User: On this patch of aldehyde dehydrogenase from Ralstonia, one aspartate stands out: it is the only residue of the site in a helix, while the rest lie in strands and loops. The binder is a nanobody, which can reach the target with three variable loops, CDR1 to CDR3.
Target: MKILLLDPPLIAPKVVWLASIGQVRLGAHLHGEWCIGVGERNTVLSKPEDMMPLLPLLEMDRVRFYGHLYKVAQDRAELAGIVQSFPEALLLRVSFESSVSDYWPMKAIDWIKAAGKVTPDVRGSLSTMLNKSWVPQRLRQRVEMLVKNSE
Starting binder: DVQLVESGGGLVQPGGSLRLSCAASGRTFSTYIMGWFRQAPGKAREFVVAIYRSGGTEDAVSLEGRFTISRDNAKNTVYLQINSLRPEDTAVYYCASSREVDDDGAITAEYVDYWGQGTLVTVSS

The two are predicted to dock like this:
């Protein structure tokens, strides 16, 4: 299922919808919360589990996603501070904490490389993932190099 | 588990003011949108006001700004200041926590995660 960038964004009274994945919408609530919406229910994104429906975002080039966010923010002053607060760390953490194969973890590593940093909470999730028996050696080697280069 | 305990209710004369408190226990106070609802006798429980993790607030338009919410994250406490009290403000006031909001920024009662037991406010001469 592919993510679709909404250009122009969909405007609701207190939410600007920026992307969609099937019936799930990704948006910025104007009180400074990021959320996902399904129907009339908007759930704030405050913990890794909340990001599960957004895993397909990792298939998109990070530069393209953030370019979209900055473009929308240029046209909408009320979003200027919200773009910087996109909960990327939660997305990365759920990809490492919830996976049973290397597909999402490999995509998340590409996003970390594009960002040029590994935050402490993401590093903790990587370490925890490496204890899992399913993790192939290729993934272990990439994680070890990623963590070493970011210290 | 999150527990919410309201306090500060009582008898107040019309035109007066009252401050309600909601003490939260549990590990996830900072991950919730907090809010207040009220329920007058014979009526449905209605949204009063919410405060977001960022400190932003959303209040019910019908209450004309007489209700102000604040939060103290160090004390895990939410406050409701009620000014210019009217007899129709008589109700049981409930603290609520939610991870969901509607498109208007209000908490929907059906999707509240945790409720307090309520505190009674009576506005009477």
């Amino acid at each position: 299922m592919k993510i679709l960038l909404l250009d122009p964004p969909l405007i609701a009274p207190k939410v600007v919808w920026l992307a969609s994945i099937g019936q799930v919408r990704l948006g910025a609530h104007l009180h400074g919360e990021w959320c996902i919406g399904v129907g009339e229910r908007n759930t704030v994104l405050s913990k890794p589990e909340d990001m599960m429906p957004l895993l397909p975002l990792l298939e998109m080039d990070r530069v393209r996603f953030y370019g979209h966010l900055y473009k929308v923010a240029q046209d909408r002053a009320e979003l200027a501070g919200i773009v910087q607060s996109f909960p990327e760390a939660l997305l990365l953490r759920v990809s490492f904490e919830s996976s049973v194969s290397d597909y999402w973890p490999m995509k998340a590593i590409d996003w970390i490389k594009a960002a040029g940093k590994v935050t402490p909470d993401v590093r903790g999730s990587l370490s925890t993932m490496l204890n899992k028996s399913w993790v192939p050696q290729r993934l272990r080697q990439r994680v070890e190099m990623l963590v070493k280069n970011s210290e | 588990d999150v527990q919410l305990v309201e306090s500060g209710g009582g008898l107040v004369q019309p035109g007066g003011s009252l401050r309600l408190s909601c003490a939260a226990s549990g590990r996830t106070f900072s991950t919730y949108i907090m809010g207040w609802f009220r329920q007058a006798p014979g009526k449905a429980r209605e949204f009063v006001v919410a405060i977001y993790r960022s400190g932003g607030t959303e209040d019910a338009v019908s209450l004309e700004g007489r209700f102000t919410i604040s939060r103290d994250n160090a004390k895990n406490t939410v406050y409701l200041q009620i000014n210019s009290l009217r007899p129709e403000d008589t109700a049981v006031y409930y603290c609520a926590s939610s991870r969901e909001v509607d498109d208007d920024g209000a908490i929907t009662a059906e999707y509240v995660d945790y409720w307090g037991q309520g505190t009674l406010v009576t506005v009477s001469s």
What meets that aspartate, and how far can the answers be trusted?

Reply: Numbering runs sequentially along each chain, so the aspartate is the target's Asp50. The binder's Arg99, in CDR3, forms a salt bridge with it. Nearby, CDR3 also lies along the target's Arg41 to Val44, while CDR2 covers His29 to Glu33. Structures and outcomes here are both computed, not measured, so whether any of these designs really binds is unknown.

User: Trial 1 is V101F, in the middle of CDR3. Val101 only pairs backbone to backbone with the target's Asn42. Does the variant bind more tightly than the running best, here the starting design?

Reply: Yes, tighter binding is predicted, and V101F is carried forward. Phe101 keeps the backbone pairing and now packs against the target's Val15, His29, Cys35, Asn42 and Val44. The likely reason is size: a large aromatic ring covers a surface that valine leaves bare.

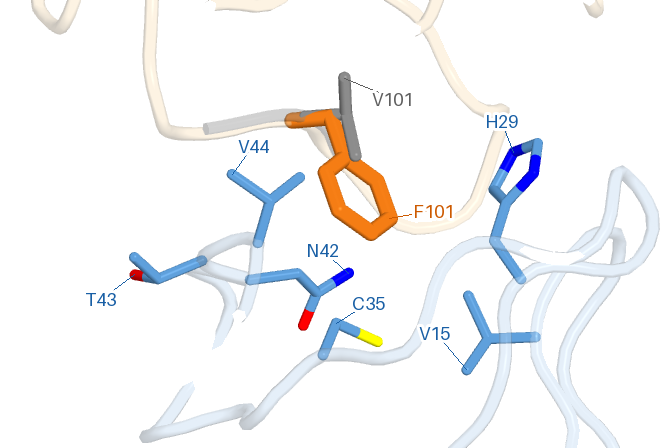
V101F in close-up, old side chain gray, new one orange, and target residues including Val15, His29, Cys35 and Val44 blue. The close-ups each come from a single predicted structure, whose polar contacts are dashed; the text goes by what most predictions agree on, which may be fewer bonds.

User: Trial 2 combines I33L + R53F + F101A. Ile33 (CDR1) packs on the target's Val44, Arg53 (CDR2) forms a salt bridge with Glu33, and Phe101 fills the patch just described. What's the verdict?

Reply: Unfavorable: binding is predicted to be far weaker, and the running best stays. The model finds no placement it can trust, so there are no new contacts to read. Cutting Phe101 down to a small alanine may contribute, but three substitutions came together and their shares can't be separated.

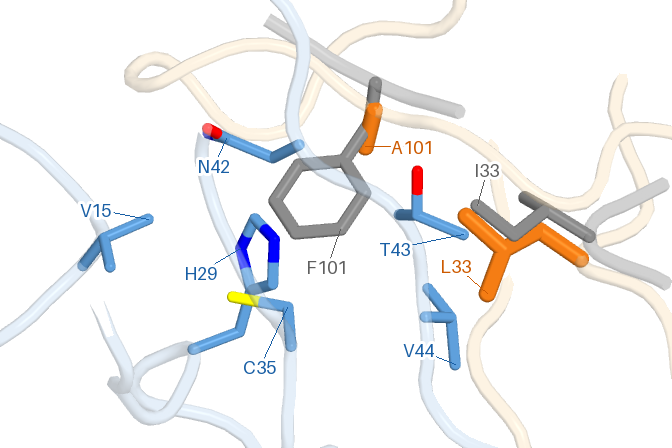
F101A and I33L in close-up, with target residues including Val15, His29, Asn42 and Val44.

User: Trial 3 is D103N, in CDR3. Asp103 touches the target's Ala12, pairs through its backbone with Lys14, and hydrogen-bonds to Asn42. Does the substitution weaken binding?

Reply: No, predicted binding is about the same, so the running best doesn't change. Asn103 loses Ala12 and Lys14 but keeps the hydrogen bond to Asn42. Asparagine is close to aspartate in size and still polar, which may be why so little changes.

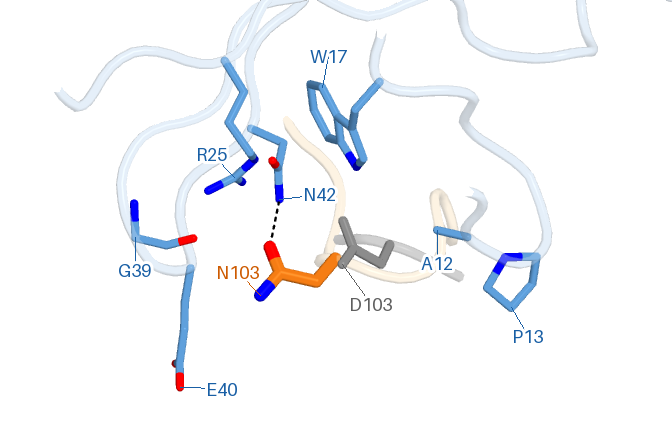
D103N in close-up, with target residues including Ala12, Pro13, Glu40 and Asn42.

User: Trial 4 is G56T + R99Q + D104Q. Gly56 (CDR2) lies close to the target's His31, and Asp104 (CDR3) makes only light contact with Pro13 and Lys14. Arg99 pairs with Val44, hydrogen-bonds to Ser46, and holds Asp50 despite having Lys47, a like charge, close by. Should I prioritize this variant?

Reply: No, deprioritize it; binding is predicted to fall. Thr56 packs on His31 and Gln104 gains contact with Pro13 and Lys14, yet the result is still worse. Gln99 keeps Val44 and Ser46 but loses the salt bridge with Asp50, since glutamine is uncharged. That loss is a plausible cause, though the trial doesn't isolate it.

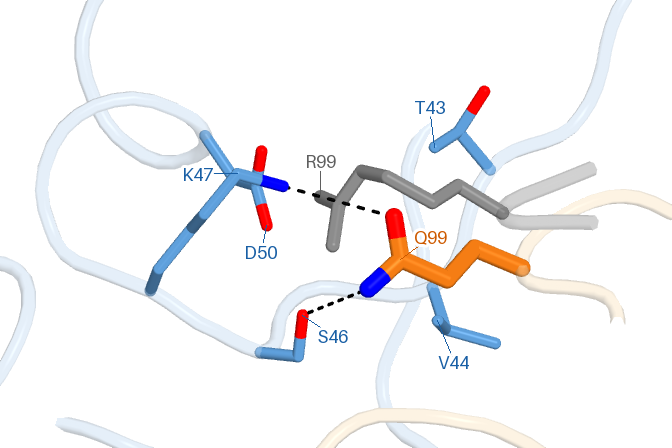
R99Q in close-up, with target residues including Val44, Ser46, Lys47 and Asp50.

User: Trial 5 is R99N alone, starting from the same Arg99 contacts with Val44, Ser46, Lys47 and Asp50. Would it disrupt binding to the target?

Reply: Yes, weaker binding is predicted, and Arg99 stays. Asn99 still pairs with the target's Val44 but no longer reaches Ser46, Lys47 or Asp50. Asparagine is shorter than arginine and has no charge to offer the aspartate, which probably explains the drop.

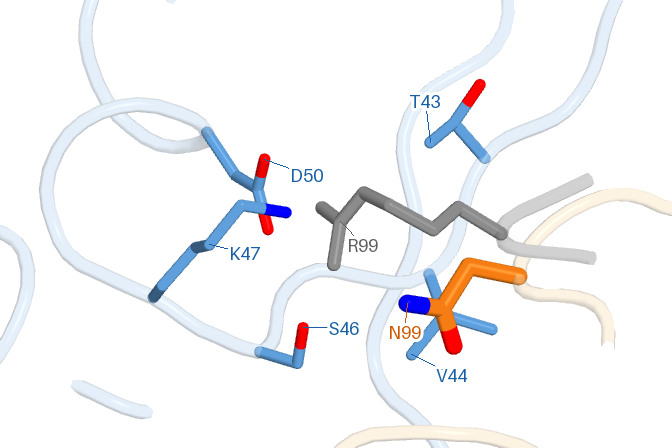
R99N in close-up, with target residues including Val44, Ser46, Lys47 and Asp50.

User: Trial 6 is Y111W, near the end of CDR3, where Tyr111 packs on the target's Arg41. Which direction does binding move?

Reply: Upward, by prediction, and Y111W joins the running best. Trp111 still packs on Arg41, and the binder's Glu100 now packs there too. Tryptophan's larger aromatic surface may simply cover more of the arginine.

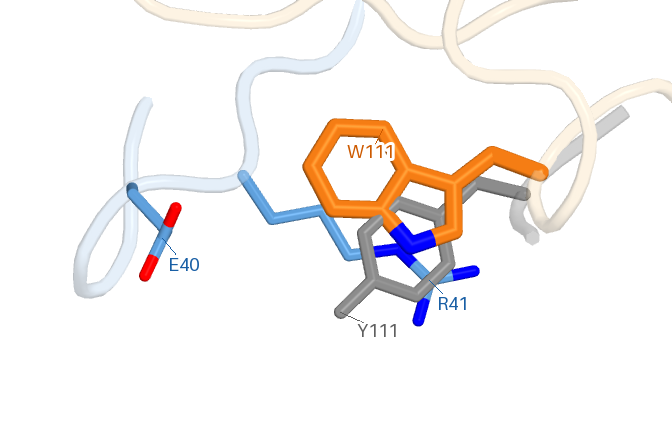
Y111W in close-up, with the target's Glu40 and Arg41.

User: Trial 7 is T31S + E100L + F101L. Thr31 (CDR1) makes a backbone hydrogen bond to the target's Ser46. Glu100 packs on Arg41 and Thr43 and forms a salt bridge with Arg41. Phe101 still fills its patch. Does this variant bind more tightly than the running best?

Reply: No; binding is predicted to be far weaker, so none of the three is kept. Ser31 keeps its hydrogen bond. Leu100 still packs but can't form the salt bridge, and Leu101 keeps only its backbone pairing with Asn42. Losing a charge pair and an aromatic contact together fits the large drop, but the trial can't divide the blame.

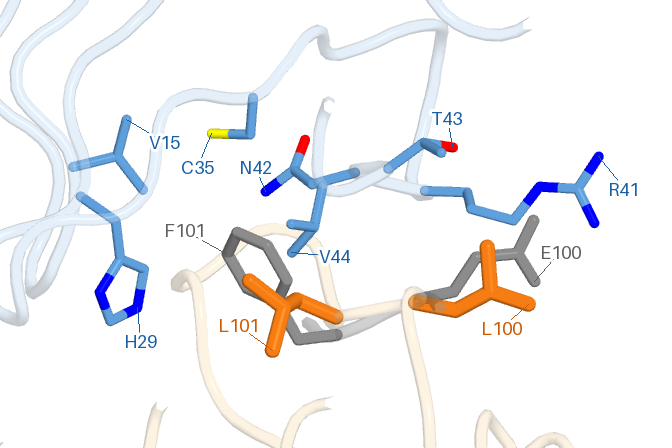
F101L and E100L in close-up, with target residues including His29, Arg41, Asn42 and Val44.

User: Trial 8 is Y52F + D103N + T108E. Tyr52 (CDR2) packs on the target's His29, Glu33 and Val44, Asp103 hydrogen-bonds to Asn42, and Thr108 (CDR3) has no steady contact. What's the verdict?

Reply: Favorable: stronger binding is predicted, and all three substitutions are carried forward. Phe52 keeps its contacts and adds Gly32, Asn103 keeps its hydrogen bond, and Glu108 touches nothing steadily. Glu100 gains a hydrogen bond to Thr43, while Phe101 gives up Val15. These small shifts don't clearly explain the gain, and no single substitution can be credited.

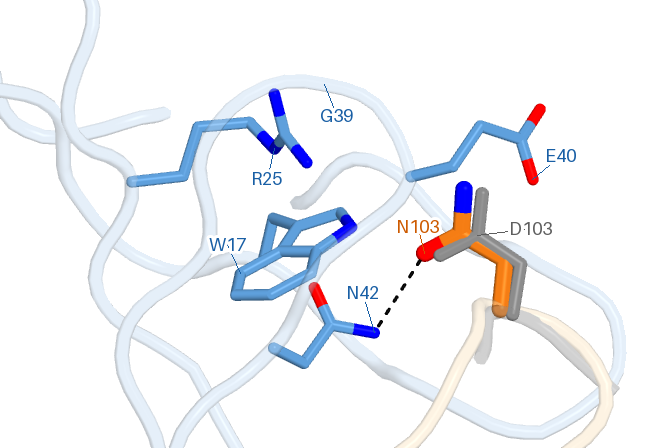
D103N in close-up, with target residues including Trp17, Gly39, Glu40 and Asn42.

User: Trial 9 is R99H + F101Q + D104S. Arg99 still holds Asp50, Phe101 packs on His29, Cys35, Asn42 and Val44, and Asp104 has only light contact with Pro13 and Lys14. Does this weaken binding?

Reply: Yes, by a large margin in the prediction, and the running best stands. No reliable placement emerges, so the new side chains can't be assigned contacts. Replacing an aromatic ring with polar glutamine could plausibly hurt, but the three effects are tangled.

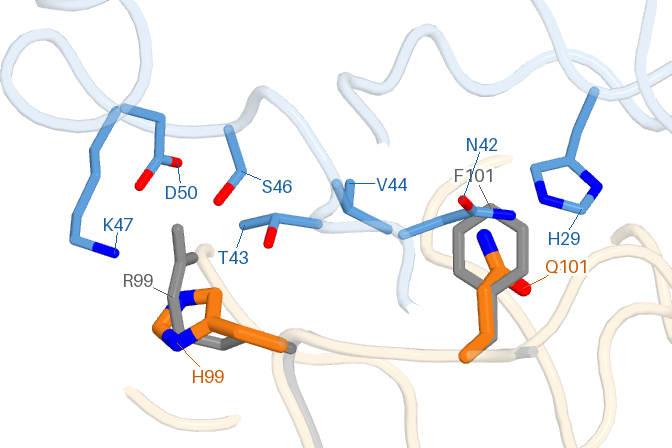
F101Q and R99H in close-up, with target residues including His29, Val44, Lys47 and Asp50.

User: Trial 10 is W111N, which removes the tryptophan packed on the target's Arg41. Should I prioritize it?

Reply: No, deprioritize it; predicted binding falls, and Trp111 stays. Asn111 hydrogen-bonds to Arg41 instead of packing on it, and Glu100 loses its packing on Arg41 and its contacts with Thr43. One polar contact probably doesn't make up for the lost aromatic surface.

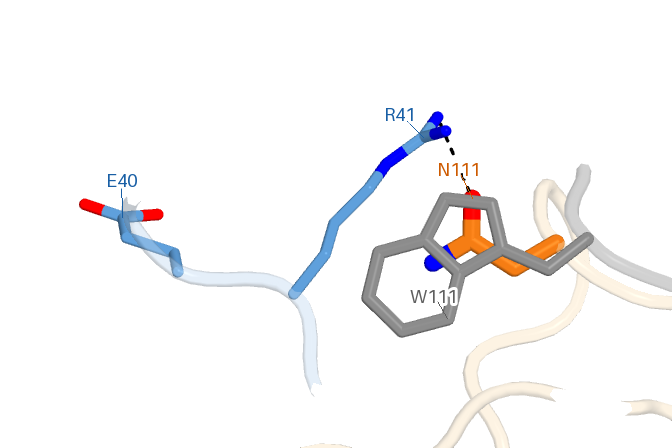
W111N in close-up, with the target's Glu40 and Arg41.

User: Trial 11 is R53S + S54T + F101S. Arg53 has its salt bridge with Glu33, Ser54 (CDR2) hydrogen-bonds to the backbone of His31 and Gly32, and Phe101 fills its patch. Would this disrupt binding?

Reply: Yes, severe disruption is predicted, and nothing is carried forward. The binder shifts to a different pose, and all three new residues are left without steady target contact. Serine is far too small to cover what Phe101 covered, a likely factor, though not one this trial isolates.

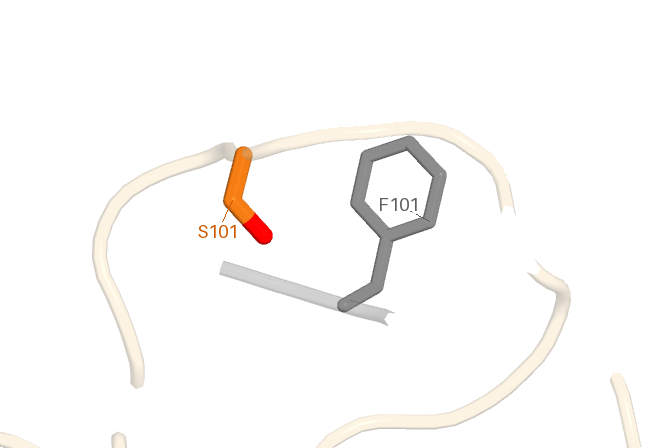
F101S, with the old binder laid onto the new pose; no target residue is close enough to be drawn.

User: Trial 12 is R53N alone, testing the arginine that packs on the target's Glu33 and Ser46 and pairs with Glu33's charge. Which direction does binding move?

Reply: Nowhere much; the prediction is about flat, and Arg53 remains in the running best. Asn53 gives up the salt bridge but makes a backbone hydrogen bond to Glu33, and Thr31 now packs on Ser46. These may offset the lost charge pair.

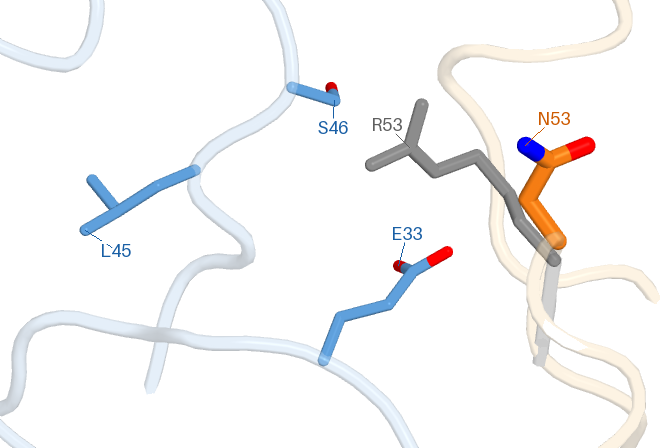
R53N in close-up, with the target's Glu33, Leu45 and Ser46.

User: Trial 13 is F52W. Phe52 packs on the target's His29, Gly32, Glu33 and Val44. Does the larger ring bind more tightly than the running best?

Reply: No; weaker binding is predicted, so Phe52 stays. Trp52 keeps His29 and Glu33 but loses Gly32 and Val44. Tryptophan is probably too bulky to settle here as phenylalanine does.

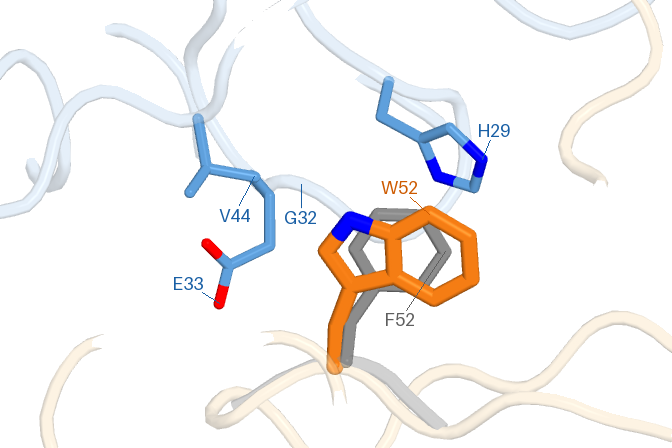
F52W in close-up, with the target's His29, Gly32, Glu33 and Val44.

User: Trial 14 is R99L, again replacing the residue that reaches Ser46, Lys47 and Asp50. What's the verdict?

Reply: Unfavorable: weaker binding is predicted, and Arg99 is kept. Leu99 still pairs with and packs on the target's Val44 but loses the other three. A greasy side chain can't answer Asp50's charge, the likeliest reason.

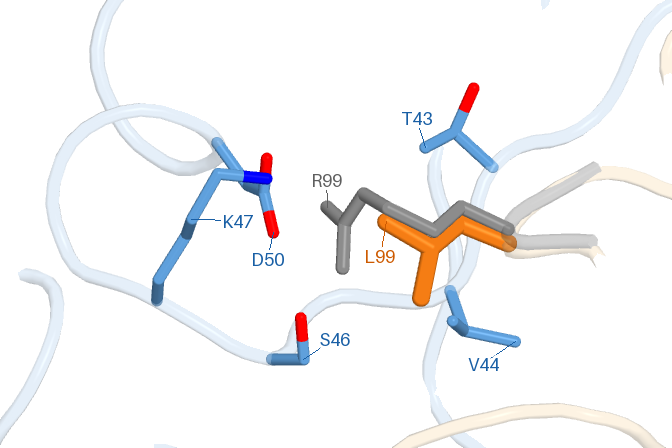
R99L in close-up, with target residues including Val44, Ser46, Lys47 and Asp50.

User: Trial 15 is F101L alone. Phe101 packs on His29, Cys35, Asn42 and Val44. Does the substitution weaken binding?

Reply: Yes, the prediction is weaker binding, and Phe101 stays. Leu101 keeps His29 and Asn42 but loses Cys35 and Val44. Leucine is smaller and lacks the flat ring, so it probably covers less of the patch.

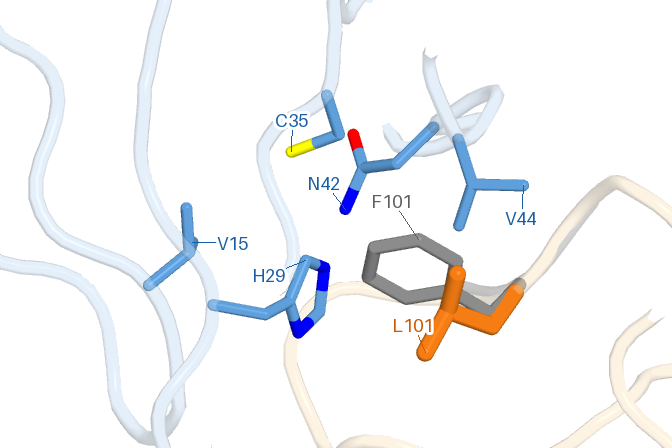
F101L in close-up, with target residues including His29, Cys35, Asn42 and Val44.

User: Which design is best overall, and what does this target want from a binder?

Reply: The best is the running best from trial 8, carrying Y52F, V101F, D103N, T108E and Y111W. It is predicted to bind far better than the starting design.
Final binder: DVQLVESGGGLVQPGGSLRLSCAASGRTFSTYIMGWFRQAPGKAREFVVAIFRSGGTEDAVSLEGRFTISRDNAKNTVYLQINSLRPEDTAVYYCASSREFDNDGAIEAEWVDYWGQGTLVTVSS

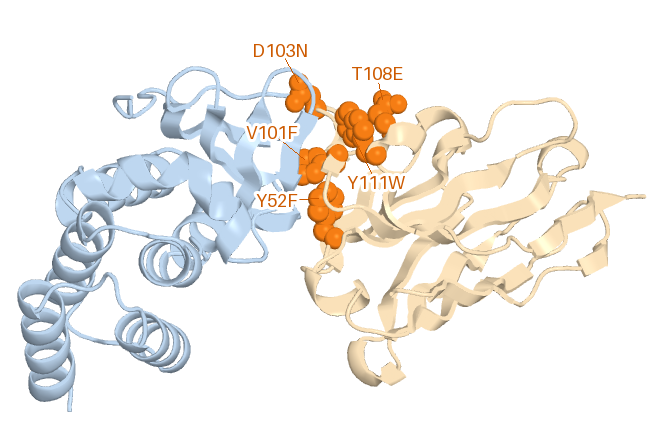
The whole final complex, target pale blue and binder pale orange, with side chains that differ from the start as orange spheres.

User: And the general lessons?

Reply: The predictions favor a large aromatic at 101, against the target's His29, Cys35, Asn42 and Val44. Phenylalanine beats both valine and leucine there in single substitutions, and the variants with alanine, glutamine or serine all fared far worse, though always alongside other changes. Position 99 wants a long, positively charged side chain for Asp50: asparagine and leucine each weaken predicted binding alone. Position 111 wants a broad aromatic over Arg41, with tryptophan ahead of tyrosine and asparagine.

At 52, phenylalanine is favored over tryptophan; its edge over tyrosine is less sure, because that change came with two others. Glu100 looks worth keeping for its salt bridge with Arg41, but it was never tested alone. Positions 53 and 103 look more tolerant, since asparagine at either leaves the prediction about flat. What to avoid, then, is shrinking the aromatic at 101, removing the charge at 99, or trading the ring at 111 for a small polar side chain.